# Editing a minibinder against an aspartate carbamoyltransferase regulatory chain

The target is an aspartate carbamoyltransferase regulatory chain from the bacterial candidate phyla.

Target sequence: MSESLQKNKLLVTAIKDGTVIDHITAAHALKIIRLLNLADHNKRVTVGLNLPSKTMGLKDLIKVEGRELTEEEIKRVAILAPEATINIIKNYQIAKKFHAEIPDVIEYVVVCPNPICITNNENMDSKFIVKKEKNNIKLKCWYCEKTFPQEEIRDYKNN

Starting binder: SVEEEFDELISLLKKEGENDAAAKVAALEKKFRKNPDSLEILNEIMKEAVDILENGSEDLAFVVGLFIDEVQKLMFSD

All structures and binding effects here are computed estimates, still to be confirmed by experiment.

## Asp78Ser

All told, the Asp78Ser candidate was predicted to bind no differently from the starting design, which remained the baseline. At the binder's flexible C-terminal end, Asp78 had made a salt bridge with target Lys59 and hydrogen bonds to His23 and Ser53. Serine only grazed Lys97 and His99. Meanwhile, binder Phe76 picked up contacts with target Asp22 and Lys97, which may have offset the loss.

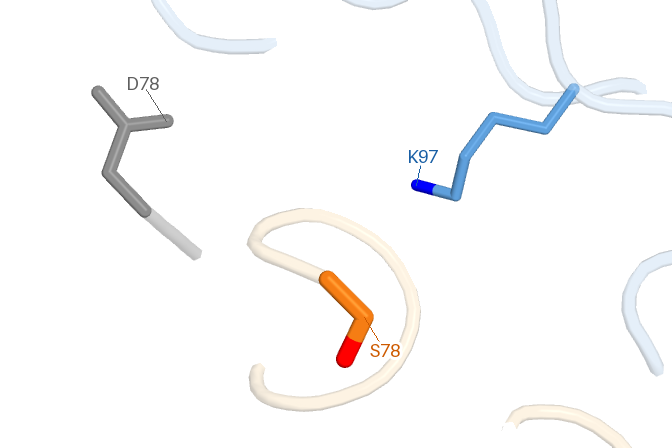
Asp78Ser near target Lys97, with the old binder laid onto the new pose, the old side chain gray, the new one orange and target residues blue. In every panel, a dashed line is a polar contact in that particular model; a bond that most other predictions lack is treated as absent in the text.

## Leu39Met

Following Leu39Met, in the binder's third helix, predicted binding was reduced, and the edit was dropped. Both side chains rested on target Ile94, but with methionine, binder Asn43 lost its hydrogen bond to the Ile94 backbone and binder Phe76 lost contact with the same residue. The longer, more flexible side chain may have unsettled this cluster.

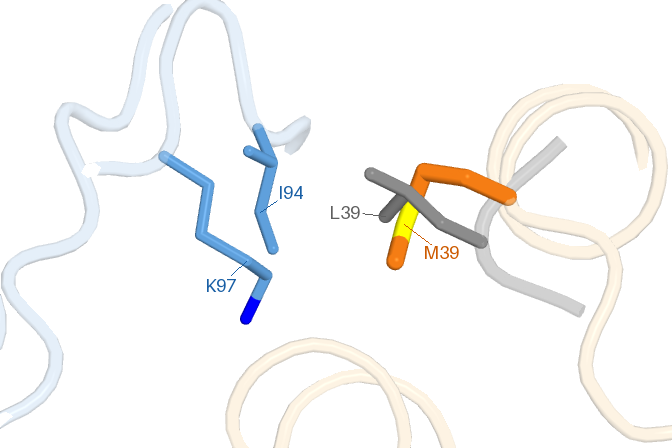
Leu39Met with target Ile94 and Lys97.

## Leu53Phe

Leu53Phe, further along the third helix, rendered the binder more potent in the predictions and became the baseline. Leucine had only brushed target Tyr92. Phenylalanine lay against Lys7 and Leu11 near the target's N-terminus, and its backbone hydrogen-bonded to Lys7. The broad ring plausibly reached surface that leucine could not, outweighing a lost contact between binder Asn43 and target Gln93.

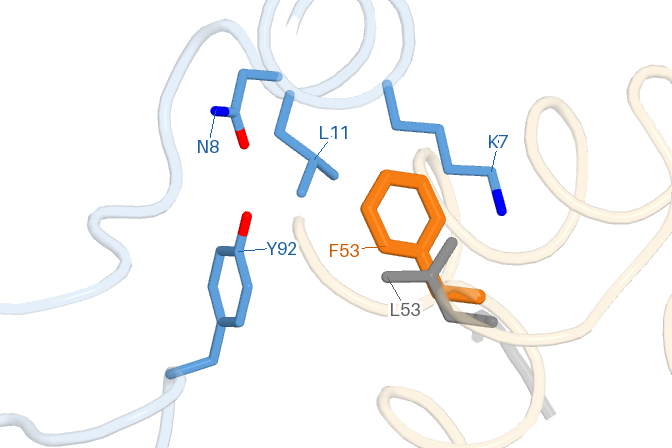
Leu53Phe with target Lys7, Asn8, Leu11 and Tyr92.

## Glu54Leu

Next door, Glu54Leu came out as a likely looser binder than the baseline and was set aside. The backbone of Glu54 had hydrogen-bonded to target Lys7, whereas leucine found no lasting partner. The binder shifted, gaining some contacts but losing those of its Ile68 with target Tyr92 and its Phe76 with Lys59. Since the original bond came from the backbone, why this side chain mattered is unclear.

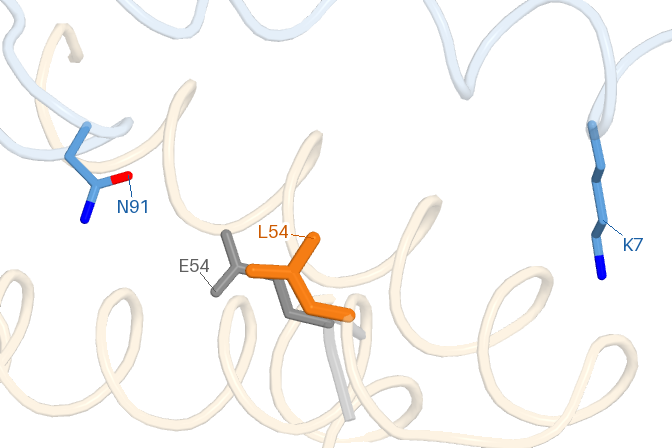
Glu54Leu with target Lys7 and Asn91.

## Ala61Asn

Overall, Ala61Asn, in the fourth helix, was predicted to bind more weakly and was not kept. Alanine's methyl group had sat against target Lys7, but asparagine made no consistent contact. The binder moved, and its Phe53 also stopped packing against Lys7. A larger, polar group may have been a poor fit for that spot.

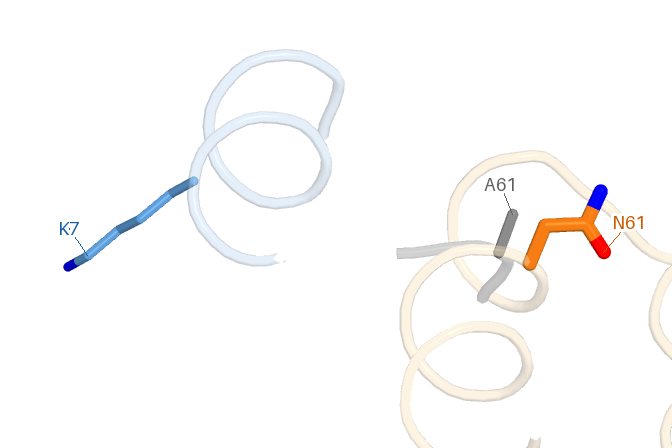
Ala61Asn with target Lys7.

## Ala61Gly

With Ala61Gly, computed binding was also reduced, so alanine stayed. Glycine gave up the Lys7 contact and only skimmed target Asn8. The binder shifted again, with Phe53 moving from target Lys7 toward Asn8 and Val12, and Ile68 leaving Tyr92. Together, the two candidates suggest that this position suited a small, nonpolar side chain that supports a helix.

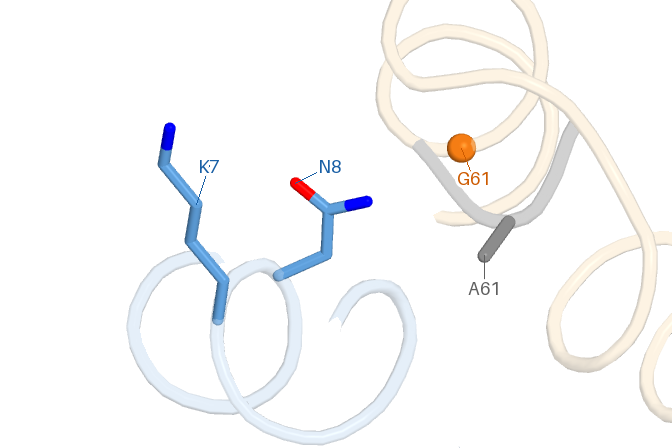
Ala61Gly with target Lys7 and Asn8.

## Phe53Val, Glu54Gly and Glu58Arg

Combining Phe53Val and Glu54Gly in the third helix with Glu58Arg in the fourth lowered the binder's predicted potency, and the baseline stood. The original residues had touched target Lys7, Leu11 and, faintly, Gln6. None of the replacements held a contact, and the binder changed position. Removing the ring could have contributed, as could placing arginine near a lysine-rich stretch, but the effects cannot be separated.

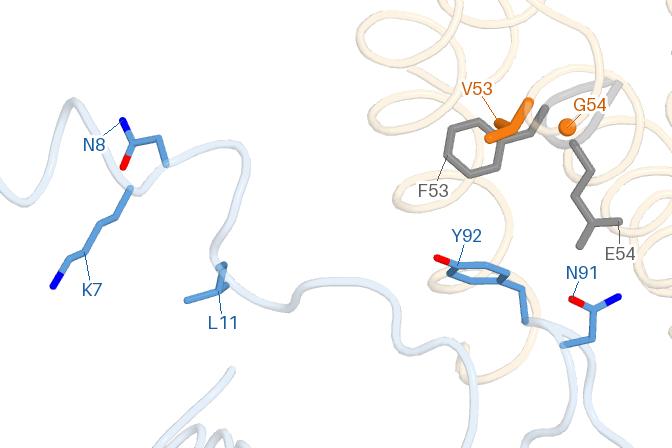
Phe53Val and Glu54Gly with target Lys7, Asn8, Leu11, Asn91 and Tyr92.

## Asp69Tyr

Asp69Tyr, in the fourth helix, was judged likely to bind far more loosely than the baseline and was discarded. Aspartate had hydrogen-bonded to target Thr13 and the backbone of Ala14. Tyrosine still leaned on Thr13 but made neither bond. Binder Ile68, Phe76 and Asp78 lost contacts too, and binder Glu58 ended up near the like-charged target Glu3. A compact carboxylate can accept hydrogen bonds from a loop's backbone at close range, a job the bulky ring apparently could not do.

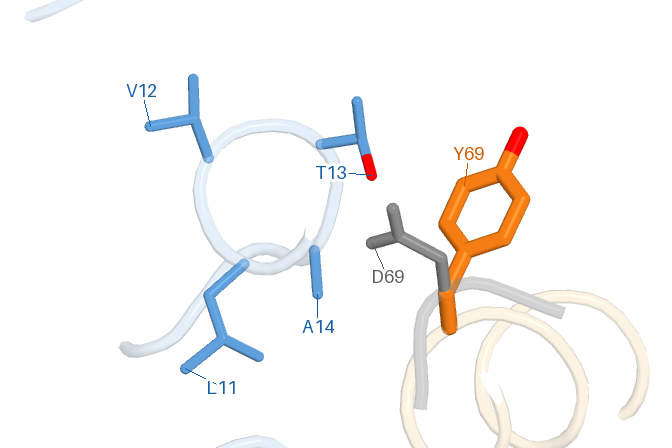
Asp69Tyr with target Leu11, Val12, Thr13 and Ala14.

## Lys47Thr, Phe53Trp and Ile68Trp

Taken together, Lys47Thr, Phe53Trp and Ile68Trp gave much weaker predicted binding and were not carried forward. Across the third and fourth helices, Lys47 had rested on target Gln93, Phe53 on Lys7 and Leu11, and Ile68 on Tyr92. The candidate could not be placed reliably on the target, so its contacts are unknown. Two tryptophans may have crowded the interface, though no single edit can be blamed.

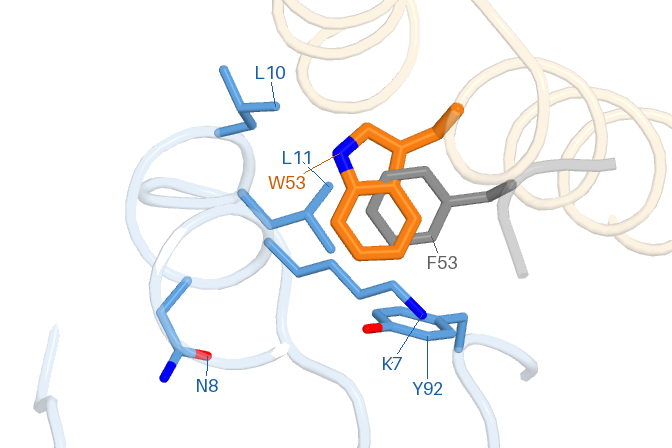
Phe53Trp with target Lys7, Asn8, Leu10, Leu11 and Tyr92.

## Leu39Val, Asn43Ile and Glu54Asp

After Leu39Val, Asn43Ile and Glu54Asp, all in the third helix, modelled binding fell sharply, and the baseline was retained. Leu39 had touched target Ile94 and Lys97, Asn43 had hydrogen-bonded to the Ile94 backbone, and Glu54 had bonded to Lys7. Again, no trustworthy arrangement emerged. Isoleucine cannot supply asparagine's side-chain hydrogen bond, and all three replacements favor helices less than leucine or glutamate do, but these remain possible causes only.

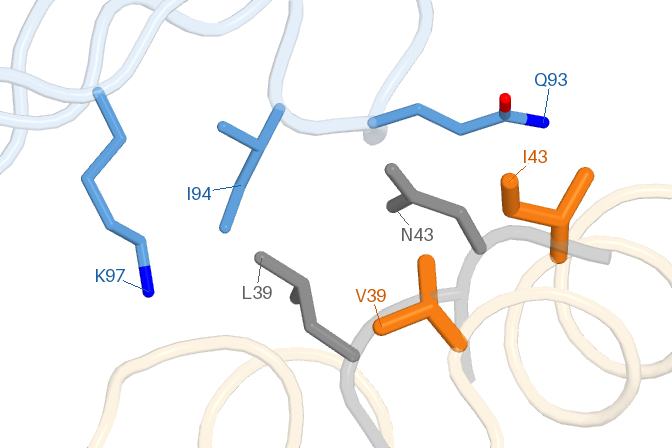
Asn43Ile and Leu39Val with target Gln93, Ile94 and Lys97.

## Val50Ala

Val50Ala, in the third helix, made the binder more potent by prediction and joined Phe53 in the new baseline. Alanine kept valine's contact with target Tyr92. Around it, binder Asn43 regained target Gln93, and Phe53 traded Lys7 for Lys9 and Val12. The smaller side chain may have let the helix settle more comfortably against the tyrosine, and alanine also suits a helix better than branched valine.

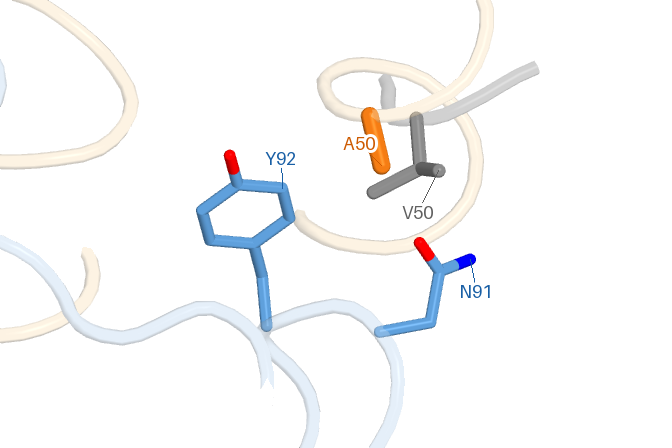
Val50Ala with target Asn91 and Tyr92.

## Gly56Leu

The Gly56Leu candidate was expected to bind more loosely than the baseline, so glycine stayed. Neither residue made a lasting contact from this loop between the third and fourth helices, leaving the result unexplained by the interface. Glycine can adopt backbone angles that strain other residues, and the turn may have needed that freedom.

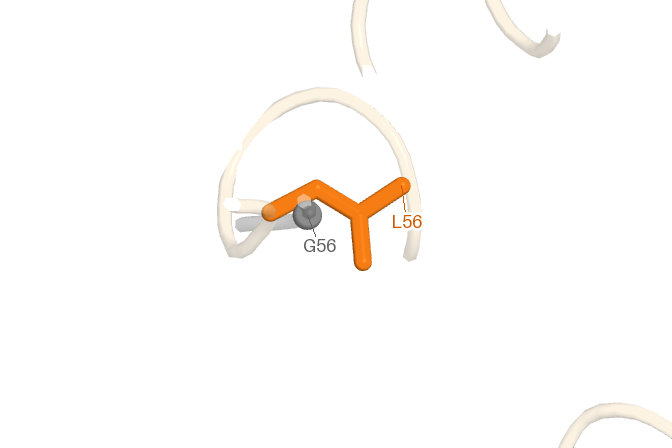
Gly56Leu, with no target residue close enough to be drawn.

## Glu54Ala

On balance, Glu54Ala was predicted to bind about as well as the baseline and was not adopted. By this stage, Glu54 formed salt bridges with target Lys9 and Lys16. Alanine gave up both and made a backbone hydrogen bond to Lys7. The bridges therefore seemed replaceable, and the earlier leucine result probably reflected something other than lost charge alone, although it came from a different baseline.

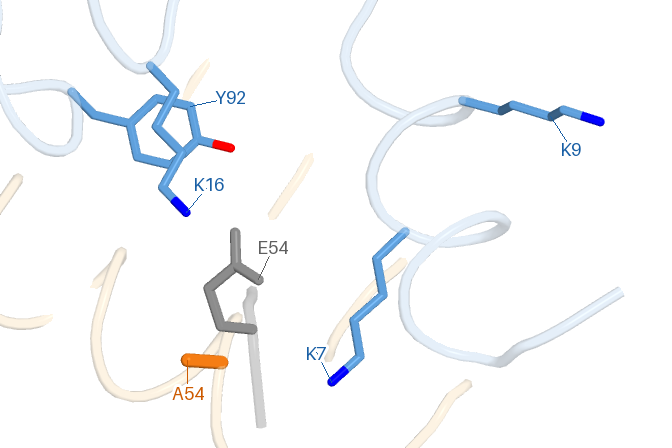
Glu54Ala with target Lys7, Lys9, Lys16 and Tyr92.

## Gly65Glu

Following Gly65Glu, in the fourth helix, predicted binding was essentially unaltered, as was the baseline. Glycine had scarcely reached target Val12, while glutamate lay against Lys9 without forming a salt bridge. Binder Phe62 gained target Leu5 and Asp69 packed against Ala14, but Phe53 and Glu54 both let go of Lys9. The gains and losses appeared to cancel.

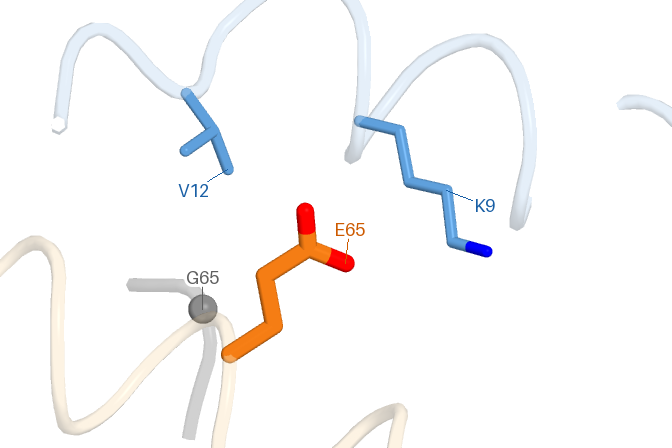
Gly65Glu with target Lys9 and Val12.

## Glu58Met

Glu58Met, early in the fourth helix, left the binder neither more nor less potent in the modelling and was passed over. Glutamate had touched target Ser4 and Leu5, and methionine touched Gln6 and Lys7 instead. Binder Phe53 returned to Lys7 and Leu11, while Glu54 lost its bridge to Lys9. The target's N-terminal stretch seemed to accommodate several similarly favorable arrangements.

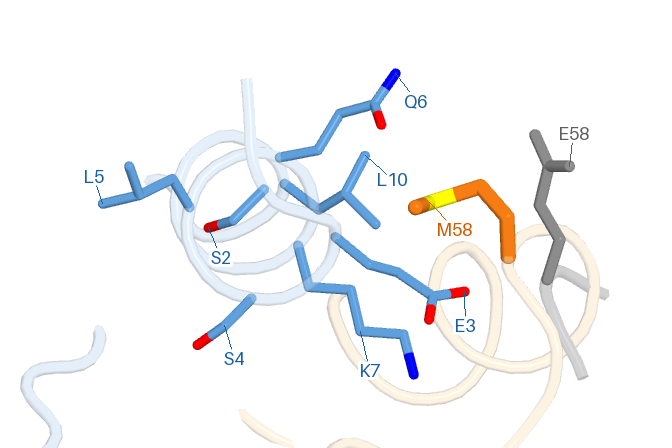
Glu58Met with target residues including Ser4, Leu5, Gln6 and Lys7.

## Leu39Glu, Phe53Lys and Gly65Glu

Leu39Glu, Phe53Lys and Gly65Glu together gave a binder likely tighter than the baseline, and all three were carried forward. Glu39 kept leucine's contact with target Ile94 and added a salt bridge to Lys97. Lys53 exchanged the ring's packing against Lys9, Val12 and Tyr92 for a hydrogen bond to Tyr92. Glu65 now formed a salt bridge with Lys9, while binder Glu54 lost both of its bridges.

Pairing acids with the target's lysines is a plausible source of the gain. However, Gly65Glu alone had made no clear difference and the other two edits were never tried singly, so the credit belongs to the set.

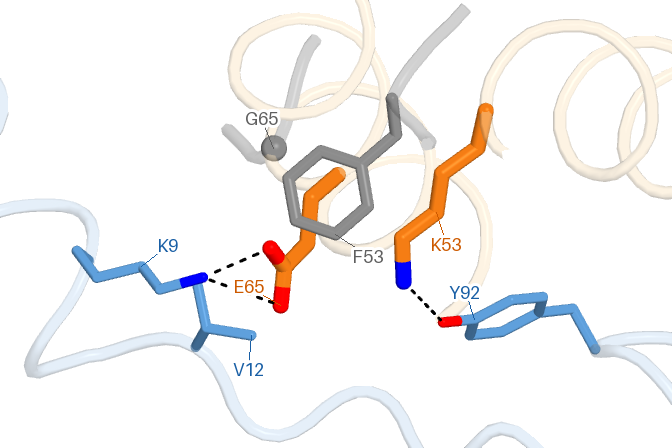
Phe53Lys and Gly65Glu with target Lys9, Val12 and Tyr92.

## Glu65Arg, Leu66Ile and Asp78Thr

In all, the candidate with Glu65Arg, Leu66Ile and Asp78Thr was predicted to bind more weakly and was set aside. Arg65 lost the salt bridge to target Lys9 and only brushed Thr13, while Ile66 lost leucine's contact with Asn8. Thr78 stayed as marginal as the aspartate it replaced. Binder Lys53 also lost its bond to target Tyr92, and Phe62 its contact with Lys9. Reversing the charge beside a lysine is a reasonable suspect, but that edit was not isolated.

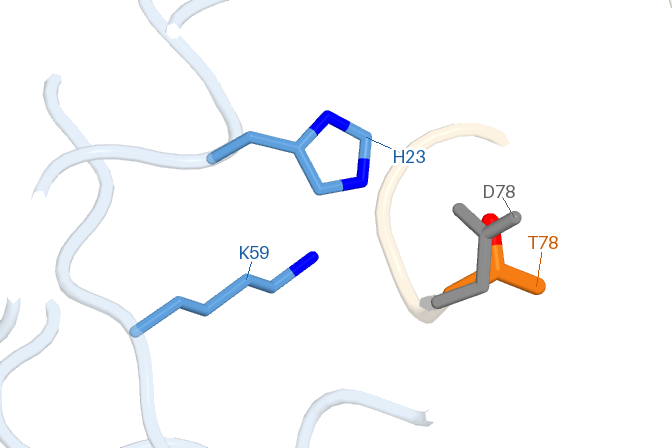
Asp78Thr with target His23 and Lys59.

## What this target wants from a binder

The best design overall differed from the start by Leu39Glu, Val50Ala, Leu53Lys and Gly65Glu. It was predicted to bind far better, with a confidently modelled interface.

Final binder: SVEEEFDELISLLKKEGENDAAAKVAALEKKFRKNPDSEEILNEIMKEAADIKENGSEDLAFVVELFIDEVQKLMFSD

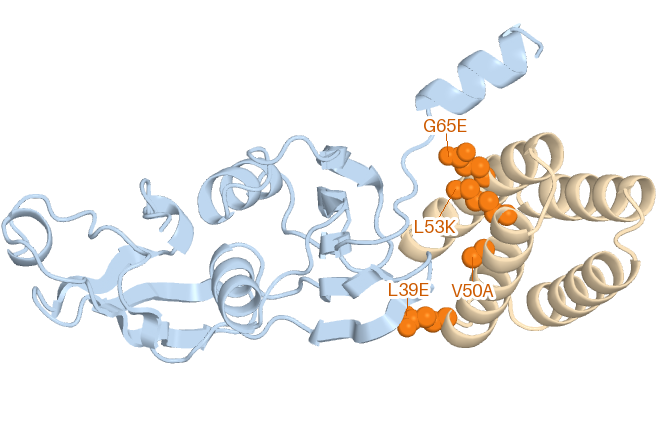
The final complex, with the target pale blue, the binder pale orange and the side chains that differ from the start as orange spheres.

The predictions favored a nonpolar interface across two binder helices, secured by polar bonds to the target's backbone. Binder Met46 and Ile68 covered target Tyr92, Met75 and Phe76 covered Ile94, and Phe62 and Leu66 met the N-terminal stretch. Asp69 bonded to the backbone of target Thr13 and Ala14, Gln72 to that of Ile15, and Asn43 to that of Ile94. Of these binder residues, only Asp69 was edited alone, and the result argued strongly for keeping its compact acid.

Small side chains were favored at binder positions 50 and 61, both alanine, and at the glycine in loop position 56. The best combination placed glutamates at 39 and 65, facing target Lys97 and Lys9. Position 53 did well with a side chain that reached the target, either phenylalanine or, within that combination, lysine. Positions 54, 58 and 78 each tolerated a substitution.

The predictions disfavored an aromatic ring at 69, methionine at 39, leucine at 54 or 56, and asparagine or glycine at 61. Paired tryptophans at 53 and 68, isoleucine at 43 and arginine at 65 also call for caution, though each was seen only alongside other edits.